Nanobody mutations against the anti-adapter protein IraP

Target, IraP from Enterobacterales: MLKPSVEASTEEKQLYGIKKAVIGLIEFVTTSLEQLGVDKLNEIVDPSLDELEVIIIELDKEASNYDDLNLRQALLLSRILISDIRQKNPEICAEGSRMLRRAQIL

Starting nanobody, numbered sequentially like the target: QVQLQESGGGSVQPGGSLTLSCAASGYYFQFYAMGWFRQAPGKENEGVAAISGRRGITTYADSVKGRFTISRDNAKDTVYLRMNSLKPEDTAIYYCASGPIASLAPDSYSYWGQGTQVTVSS

Co-folded model of the target and the binder:
């Protein structure tokens, strides 16, 4: 998936930016979970799980302006994964991570 | 297709200065911590400096405190290591790394650059 052209509408550019941020968030969370496990991931202070959740909520508010079901589902699954990480259930987190890695955002 | 590319290495005399750069691409740089590591011939890989992703919280090896400064520019997806008061003991290949925690432990990092040589000699 390439970034939008210079002739893309303002809406197309904004949606692309949201999608790029969500992909980056998913990559960070799933990579960190794989590398650190649930215990260490809960101890990160920058960005913390609370900060990641705030970012997810803000991206979801922005995404609500668009009719993009894959993007909205990816944001929902990301928020669920943050909740599962807080509960320190590694098998549930591994399933959530696999679902997010298969998300077709772009 | 995360890529980390170091630059700015070279040869300097003792007491000299160099600034290393590491350009990141292929991922959302601003969430990740960045670290600088070095390996001299016959020695273990040693953490030099690390910086956290969003707030820029730094940590340094004791051997470089007061002489080296790590910084980052999230708008340019680049991390820097400014090295002052260089000593022959600083001679090494320097590596940039990216991971979830700003740590001097190499096992904390997911992505690694190819390295840039720094040589400090008369």
């Amino acid at each position: 998936m390439l970034k939008p052209s210079v002739e893309a509408s303002t809406e197309e550019k904004q949606l692309y930016g949201i999608k790029k941020a969500v992909i980056g968030l998913i990559e960070f969370v799933t990579t960190s979970l794989e590398q650190l496990g649930v215990d260490k991931l809960n101890e990160i202070v920058d960005p913390s799980l609370d900060e990641l959740e705030v970012i997810i909520i803000e991206l979801d508010k922005e995404a609500s302006n668009y009719d993009d079901l894959n993007l909205r589902q990816a944001l929902l699954l990301s928020r669920i994964l943050i909740s599962d990480i807080r509960q320190k259930n590694p098998e549930i987190c591994a399933e959530g991570s696999r679902m997010l890695r298969r998300a077709q955002i772009l | 297709q995360v890529q980390l590319q170091e630059s700015g290495g070279g040869s300097v005399q003792p007491g000299g200065s160099l600034t290393l750069s590491c350009a990141a691409s292929g991922y959302y740089f601003q969430f990740y911590a960045m670290g600088w590591f070095r390996q001299a011939p016959g020695k273990e890989n040693e953490g030099v400096a690390a910086i956290s992703g969003r707030r820029g919280i730094t940590t340094y090896a004791d051997s470089v405190k007061g002489r080296f400064t790590i910084s980052r520019d999230n708008a340019k997806d680049t991390v820097y290591l400014r090295m002052n008061s260089l000593k022959p003991e600083d001679t090494a290949i320097y590596y940039c790394a990216s991971g979830p925690i700003a740590s001097l432990a190499p096992d904390s990092y997911s992505y690694w650059g190819q390295g840039t040589q720094v040589t400090v000699s008369s």

All structures and binding outcomes here come from computation, and none has been measured.

1. What do Y28F, R55G and S108E do to the starting binder? Prediction: They weaken binding. Originally, binder Tyr28 rests on target Ala21 and Gly24, while binder Arg55 hydrogen-bonds to target Val45 and Asp46 and forms a salt bridge with Glu51. Glycine cannot supply that charge, a plausible cost, but the mutant cannot be placed reliably and no single mutation can be blamed.

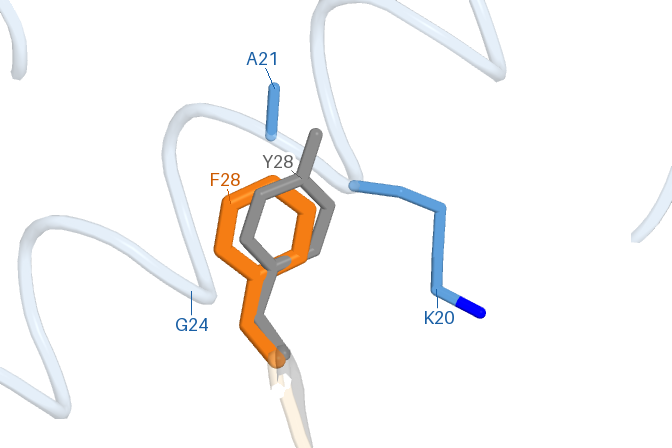
Y28F near target Lys20, Ala21 and Gly24, with the old side chain gray, the new one orange and target residues blue. Throughout, dashed lines are the polar contacts of just the one model drawn; some don't hold up in repeat predictions, and the text doesn't count them.

2. How does G53I fare in CDR2? Prediction: Affinity falls. Binder Gly53 only grazes target Asp46, and the mutant has no dependable pose. A branched side chain may distort this loop.

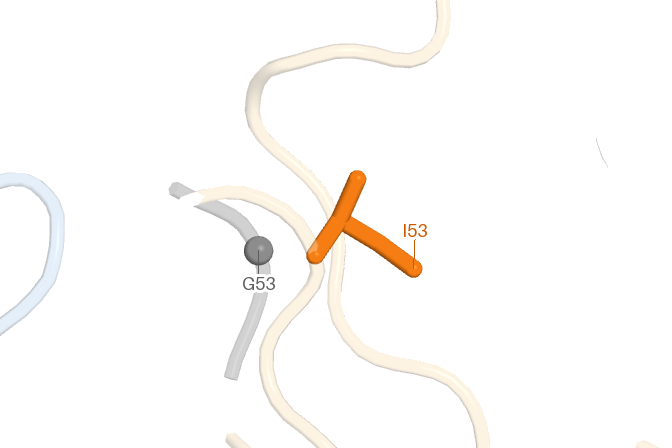
G53I, with no target residue close enough to draw.

3. What about F31L with G56R? Prediction: Binding is about unchanged, so the starting design remains the current lead. Binder Phe31 covers target Gly24, Leu25, Phe28 and Ile55, whereas the smaller leucine keeps only Phe28. Binder Arg56 merely brushes target Asp46, as glycine did.

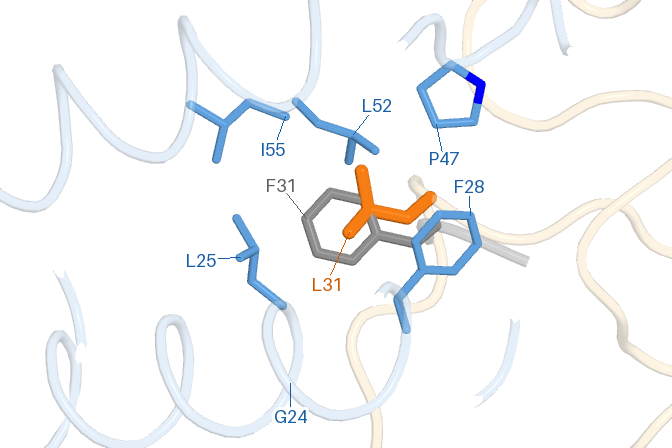
F31L among target Gly24, Leu25, Phe28 and Ile55.

4. What happens with Y28D, I101L and Y111M? Prediction: The mutant comes out behind. Its placement is uncertain, but aspartate brings charge to the nonpolar patch under binder Tyr28, and leucine reshapes the side chain lying against target Leu36 and Ile44. Either could hurt.

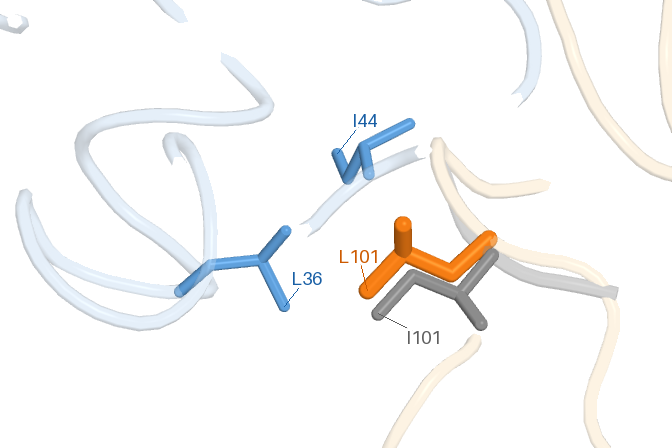
I101L laid onto the earlier pose, beside target Leu36 and Ile44.

5. How do F31M, Y32P and R55W perform? Prediction: The combination is damaging. No reliable complex emerges. Proline removes the binder Tyr32 ring, which lies on target Phe28 and hydrogen-bonds to its backbone, and tryptophan cannot replace the salt bridge to target Glu51.

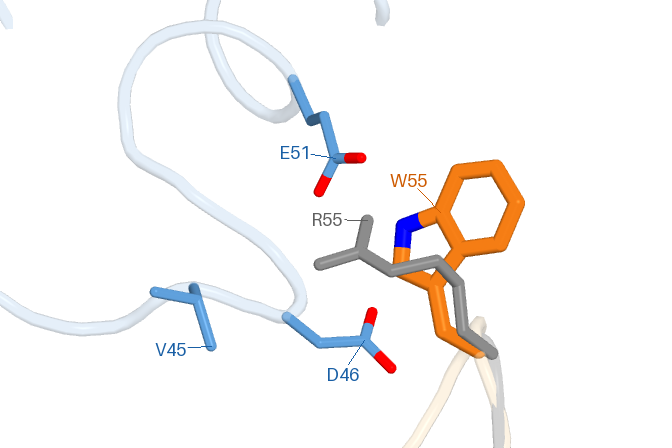
R55W laid onto the earlier pose, near target Val45, Asp46 and Glu51.

6. And F31V, S52K and G53P? Prediction: Affinity drops, and the current lead stands. Binder Ser52 hydrogen-bonds to target Asp46 at close range, where lysine may be too long despite its complementary charge. With three mutations and an unresolved pose, that remains a guess.

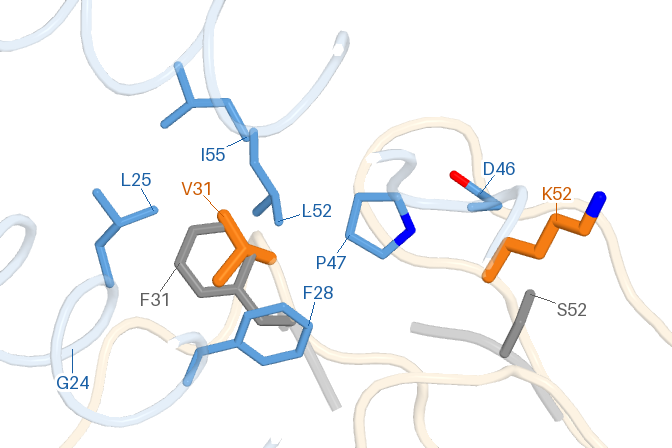
F31V and S52K near target Leu25, Phe28, Asp46 and Ile55.

7. What does G26R do together with F31L and G56R? Prediction: Binding strengthens greatly, and this mutant becomes the current lead. Binder Gly26 had no stable contact, but arginine forms a salt bridge with target Glu27. Binder Tyr27 now meets target Lys20 and Ile23, and binder Leu31 lies against target Leu25, Phe28 and Pro47. Only G26R separates this mutant from mutant 3, so it makes the difference in this background, probably by anchoring CDR1 to the helix.

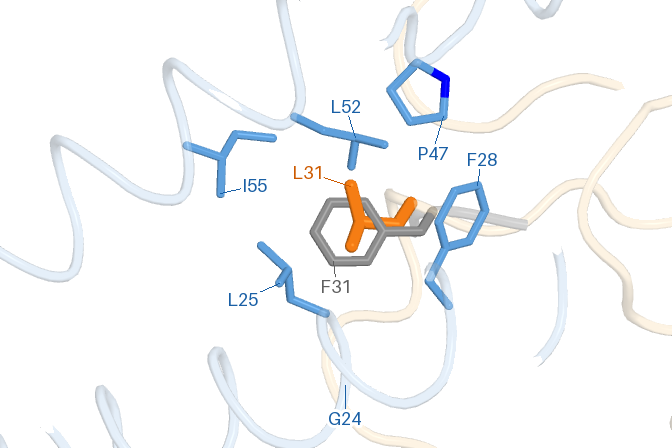
F31L beside target Leu25, Phe28 and Pro47.

8. What follows from R26V, S52R and P100F? Prediction: The mutant comes out far behind, without a trustworthy pose. Valine cannot keep the salt bridge to target Glu27. The other mutations add bulk where binder Ser52 meets target Asp46 and binder Pro100 meets target Phe28, Ser32 and Leu36, so crowding may contribute.

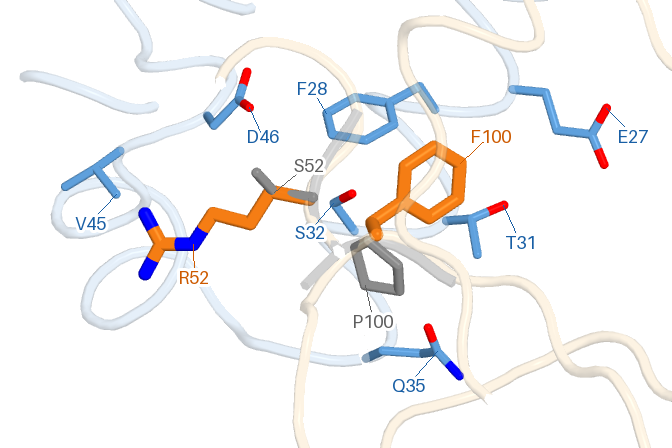
P100F and S52R laid onto the earlier pose, near target Phe28, Ser32 and Asp46.

9. How does the binder respond to Y32Q and R54H? Prediction: Affinity falls sharply. Binder Tyr32 hydrogen-bonds to the backbone of target Gly24 and Phe28, while glutamine hardly reaches Phe28. Binder His54 lies against target Asp46 and Pro47 but loses the backbone hydrogen bond that Arg54 made to Asp46.

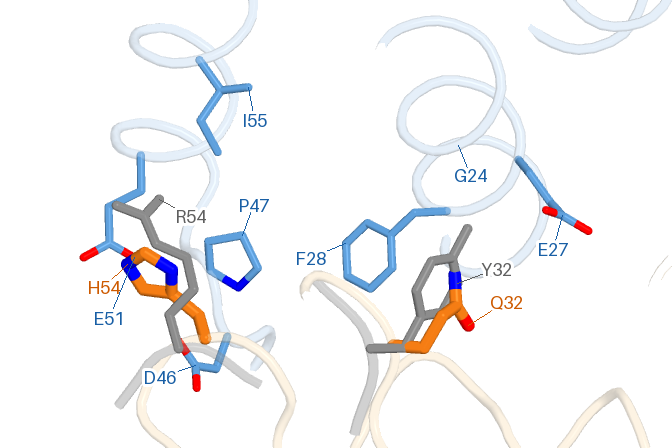
Y32Q and R54H near target Gly24, Phe28, Asp46 and Pro47.

10. What does Y32M do alone? Prediction: It is highly damaging. The mutant has no settled placement, and this time one mutation is responsible. Methionine, like glutamine and proline, lacks the ring and hydroxyl that seem to let tyrosine both cover target Phe28 and bond to the helix backbone.

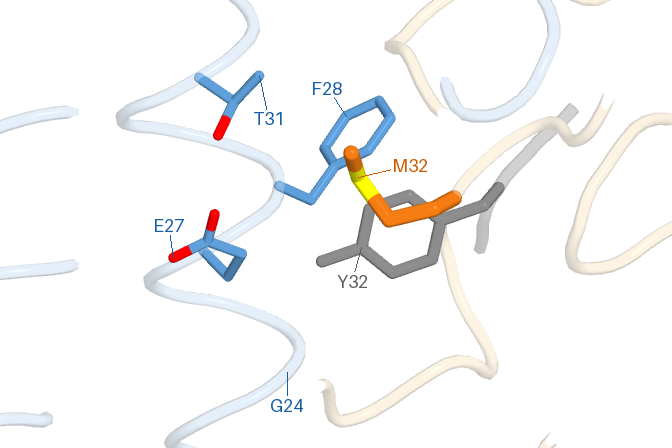
Y32M near target Gly24, Glu27, Phe28 and Thr31.

11. What is the effect of P100V in CDR3? Prediction: It is advantageous, and joins the current lead. Valine keeps proline's contacts with target Phe28 and Ser32 and exchanges Leu36 for Thr31. Its compact branch may fit this helix face better, even though binder Ser110 loses a hydrogen bond to target Gln35.

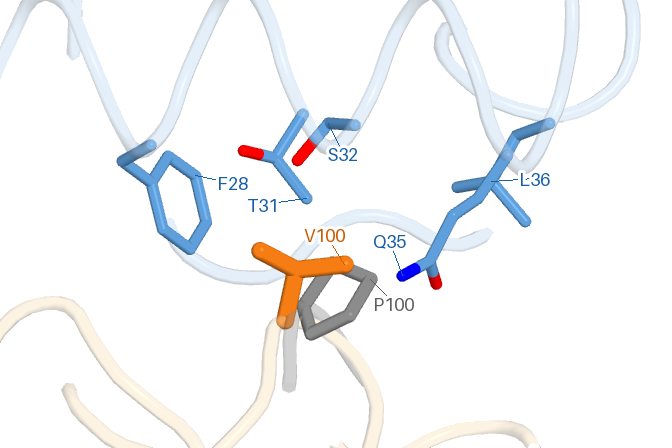
P100V beside target Phe28, Thr31, Ser32 and Leu36.

12. How do Q30E, L31F and S108E compare? Prediction: They weaken binding greatly. Binder Phe31 extends to target Leu52 and Ile55, but the hydrogen bonds from binder Tyr32 to target Gly24 and from binder Tyr111 to target Glu27 disappear. Neither new glutamate finds a firm partner, and their charge may suit this acidic surface poorly.

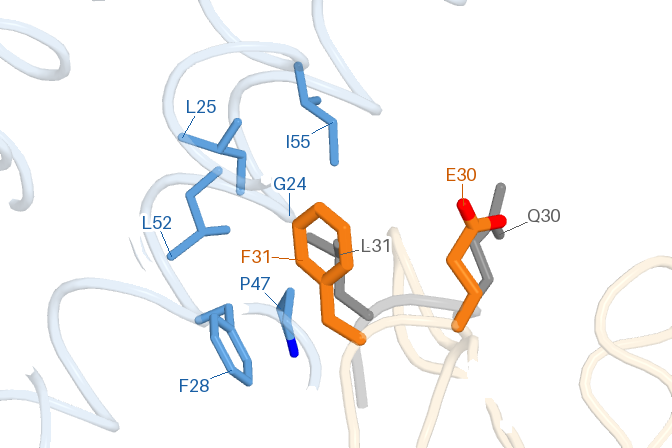
L31F and Q30E, with target Leu25, Phe28, Pro47, Leu52 and Ile55.

13. What about Y27L with Y111R? Prediction: The pair comes out far behind. Binder Leu27 still touches target Lys20 and Ile23, and binder Arg111 turns a hydrogen bond with target Glu27 into a salt bridge. Binder Leu31 loses target Pro47, but the contacts do not explain so large a decline.

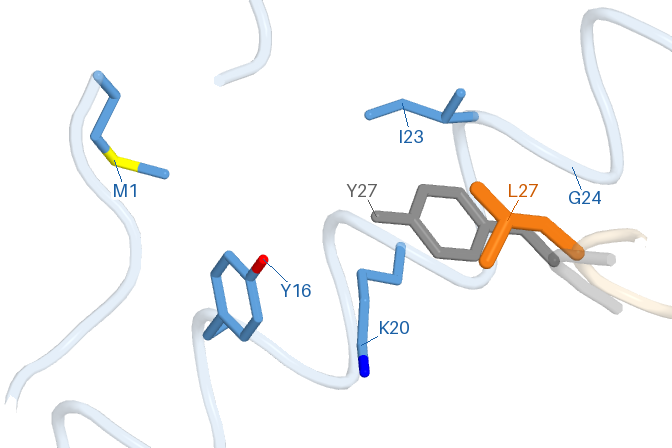
Y27L near target Tyr16, Lys20 and Ile23.

14. How do Y27E, Y28F and I101L fare? Prediction: Affinity falls steeply, and the pose is unclear. Glutamate may be a poor substitute for the ring lying on target Lys20 and Ile23, and leucine may alter the fit against target Leu36. Their effects cannot be separated from that of Y28F.

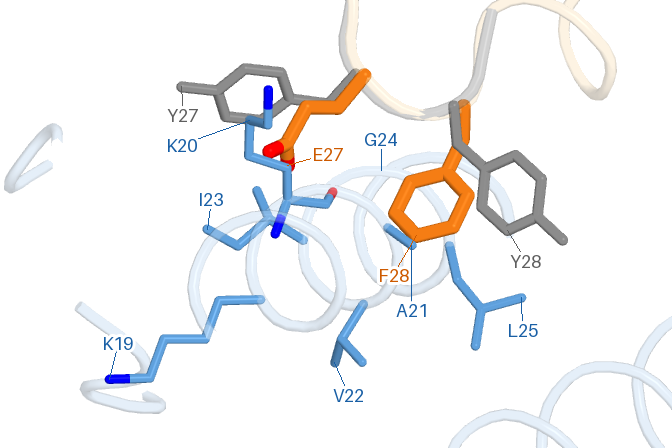
Y28F and Y27E laid onto the earlier pose, near target Lys20, Ala21, Ile23 and Leu25.

15. What happens with Y28Q? Prediction: Binding weakens severely. Binder Tyr28 fills a nonpolar patch formed by target Ala21, Gly24, Leu25 and Ile55. With glutamine the nanobody docks differently, and that residue only skims target Val54 and Glu58. The ring appears to hold the binder in position.

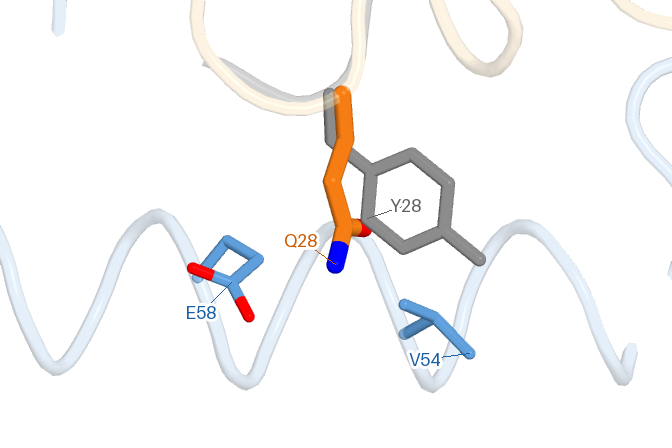
Y28Q near target Val54 and Glu58, with the old binder laid onto the new pose.

16. What do the reversions L31F and R56G do? Prediction: They are very damaging, and no dependable complex forms. Binder Leu31 touches target Leu25, Phe28 and Pro47, while binder Arg56 only grazes target Asp46. Although this pair of positions mattered little in mutant 3, at least one apparently matters now, and Arg26 does not make up for the loss.

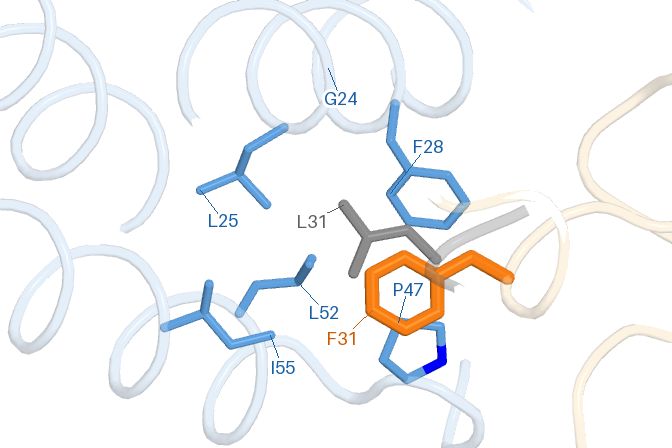
L31F among target Leu25, Phe28, Pro47 and Ile55.

17. How does Y28F perform alongside R54T? Prediction: Affinity rises, and both mutations enter the current lead. Binder Phe28 keeps tyrosine's nonpolar contacts, so the hydroxyl seems dispensable. Binder Thr54 hydrogen-bonds to target Asp46 and rests on Pro47. Binder Arg54 and Arg55 give up their salt bridges to target Glu51, while binder Arg56 now pairs with both Asp46 and Glu51, and binder Ile57 reaches Asp46. This rearrangement could explain the gain, though neither mutation is tested alone.

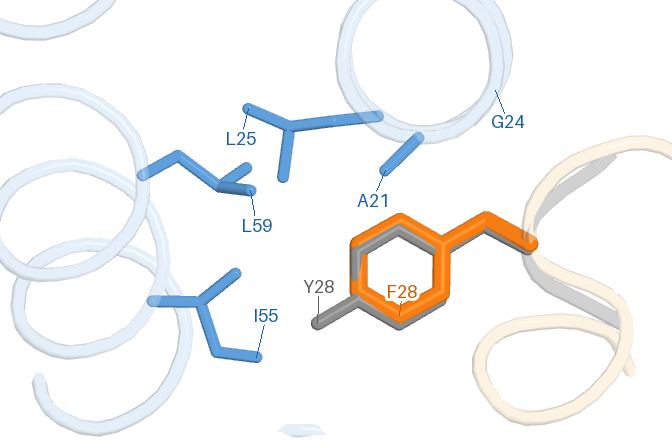
Y28F against target Ala21, Gly24, Leu25 and Ile55.

18. What does V100A do? Prediction: The mutant comes out far behind. Alanine retains target Phe28 and Ser32 but falls short of Thr31, and binder Arg56 loses its salt bridge to target Asp46. Valine's extra bulk probably helps seat the whole binder.

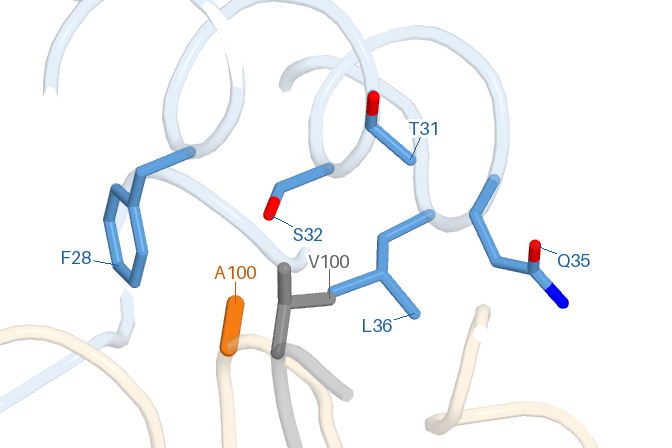
V100A near target Phe28, Thr31 and Ser32.

19. What results from L31F with T54R? Prediction: Binding weakens greatly. Binder Arg54 gains salt bridges to target Asp46 and Glu51, and binder Phe31 trades target Leu25 for Ile55. However, binder Tyr32 loses target Gly24, as in mutant 12, and binder Tyr27 loses target Ile23. The larger ring may displace CDR1, but T54R could share responsibility.

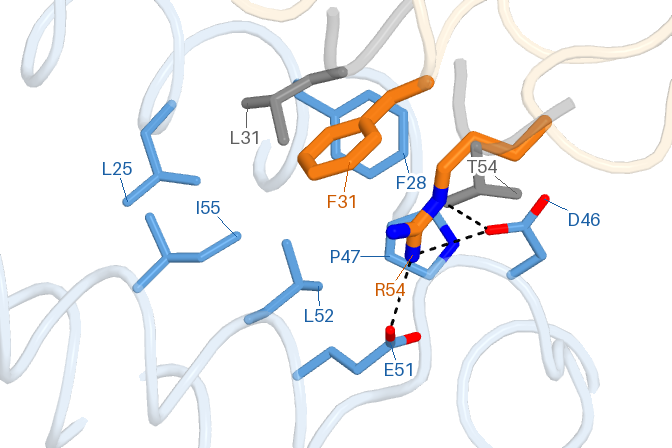
L31F and T54R near target Leu25, Phe28, Asp46, Glu51 and Ile55.

The best design overall is mutant 17, which carries G26R, Y28F, F31L, R54T, G56R and P100V. It has a confidently modelled interface and is predicted to bind far more strongly than the starting design.

Final nanobody: QVQLQESGGGSVQPGGSLTLSCAASRYFFQLYAMGWFRQAPGKENEGVAAISGTRRITTYADSVKGRFTISRDNAKDTVYLRMNSLKPEDTAIYYCASGVIASLAPDSYSYWGQGTQVTVSS

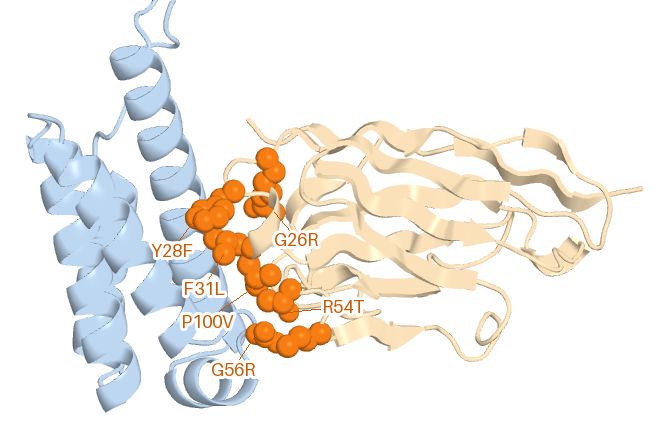
The final complex, with the target pale blue, the binder pale orange and side chains that differ from the start as orange spheres.

What does IraP want from a binder? Along the target helix from Lys20 to Leu36, the predictions favor nonpolar cover secured by polar bonds. In CDR1, that means Arg26 for target Glu27, an aromatic ring at 28 over target Ala21, Gly24 and Leu25, and Tyr32 for target Phe28 and the helix backbone. With Arg26 present, they lean toward leucine over phenylalanine at binder position 31. In CDR3, they favor valine at 100, between target Phe28, Thr31 and Ser32. Binder Tyr27, Ile101 and Tyr111 seem worth keeping, though they are only changed in combinations.

At the target's acidic Asp46 and Glu51, the predictions favor small hydroxyl side chains at binder positions 52 and 54, with Arg56 supplying the charge. They disfavor bulk at 53, polar replacements for the ring at 28, loss of Tyr32 and alanine at 100. Every mutant given a new acidic residue also ranks lower, although each carries other mutations. Extra contacts or salt bridges alone do not ensure higher predicted affinity.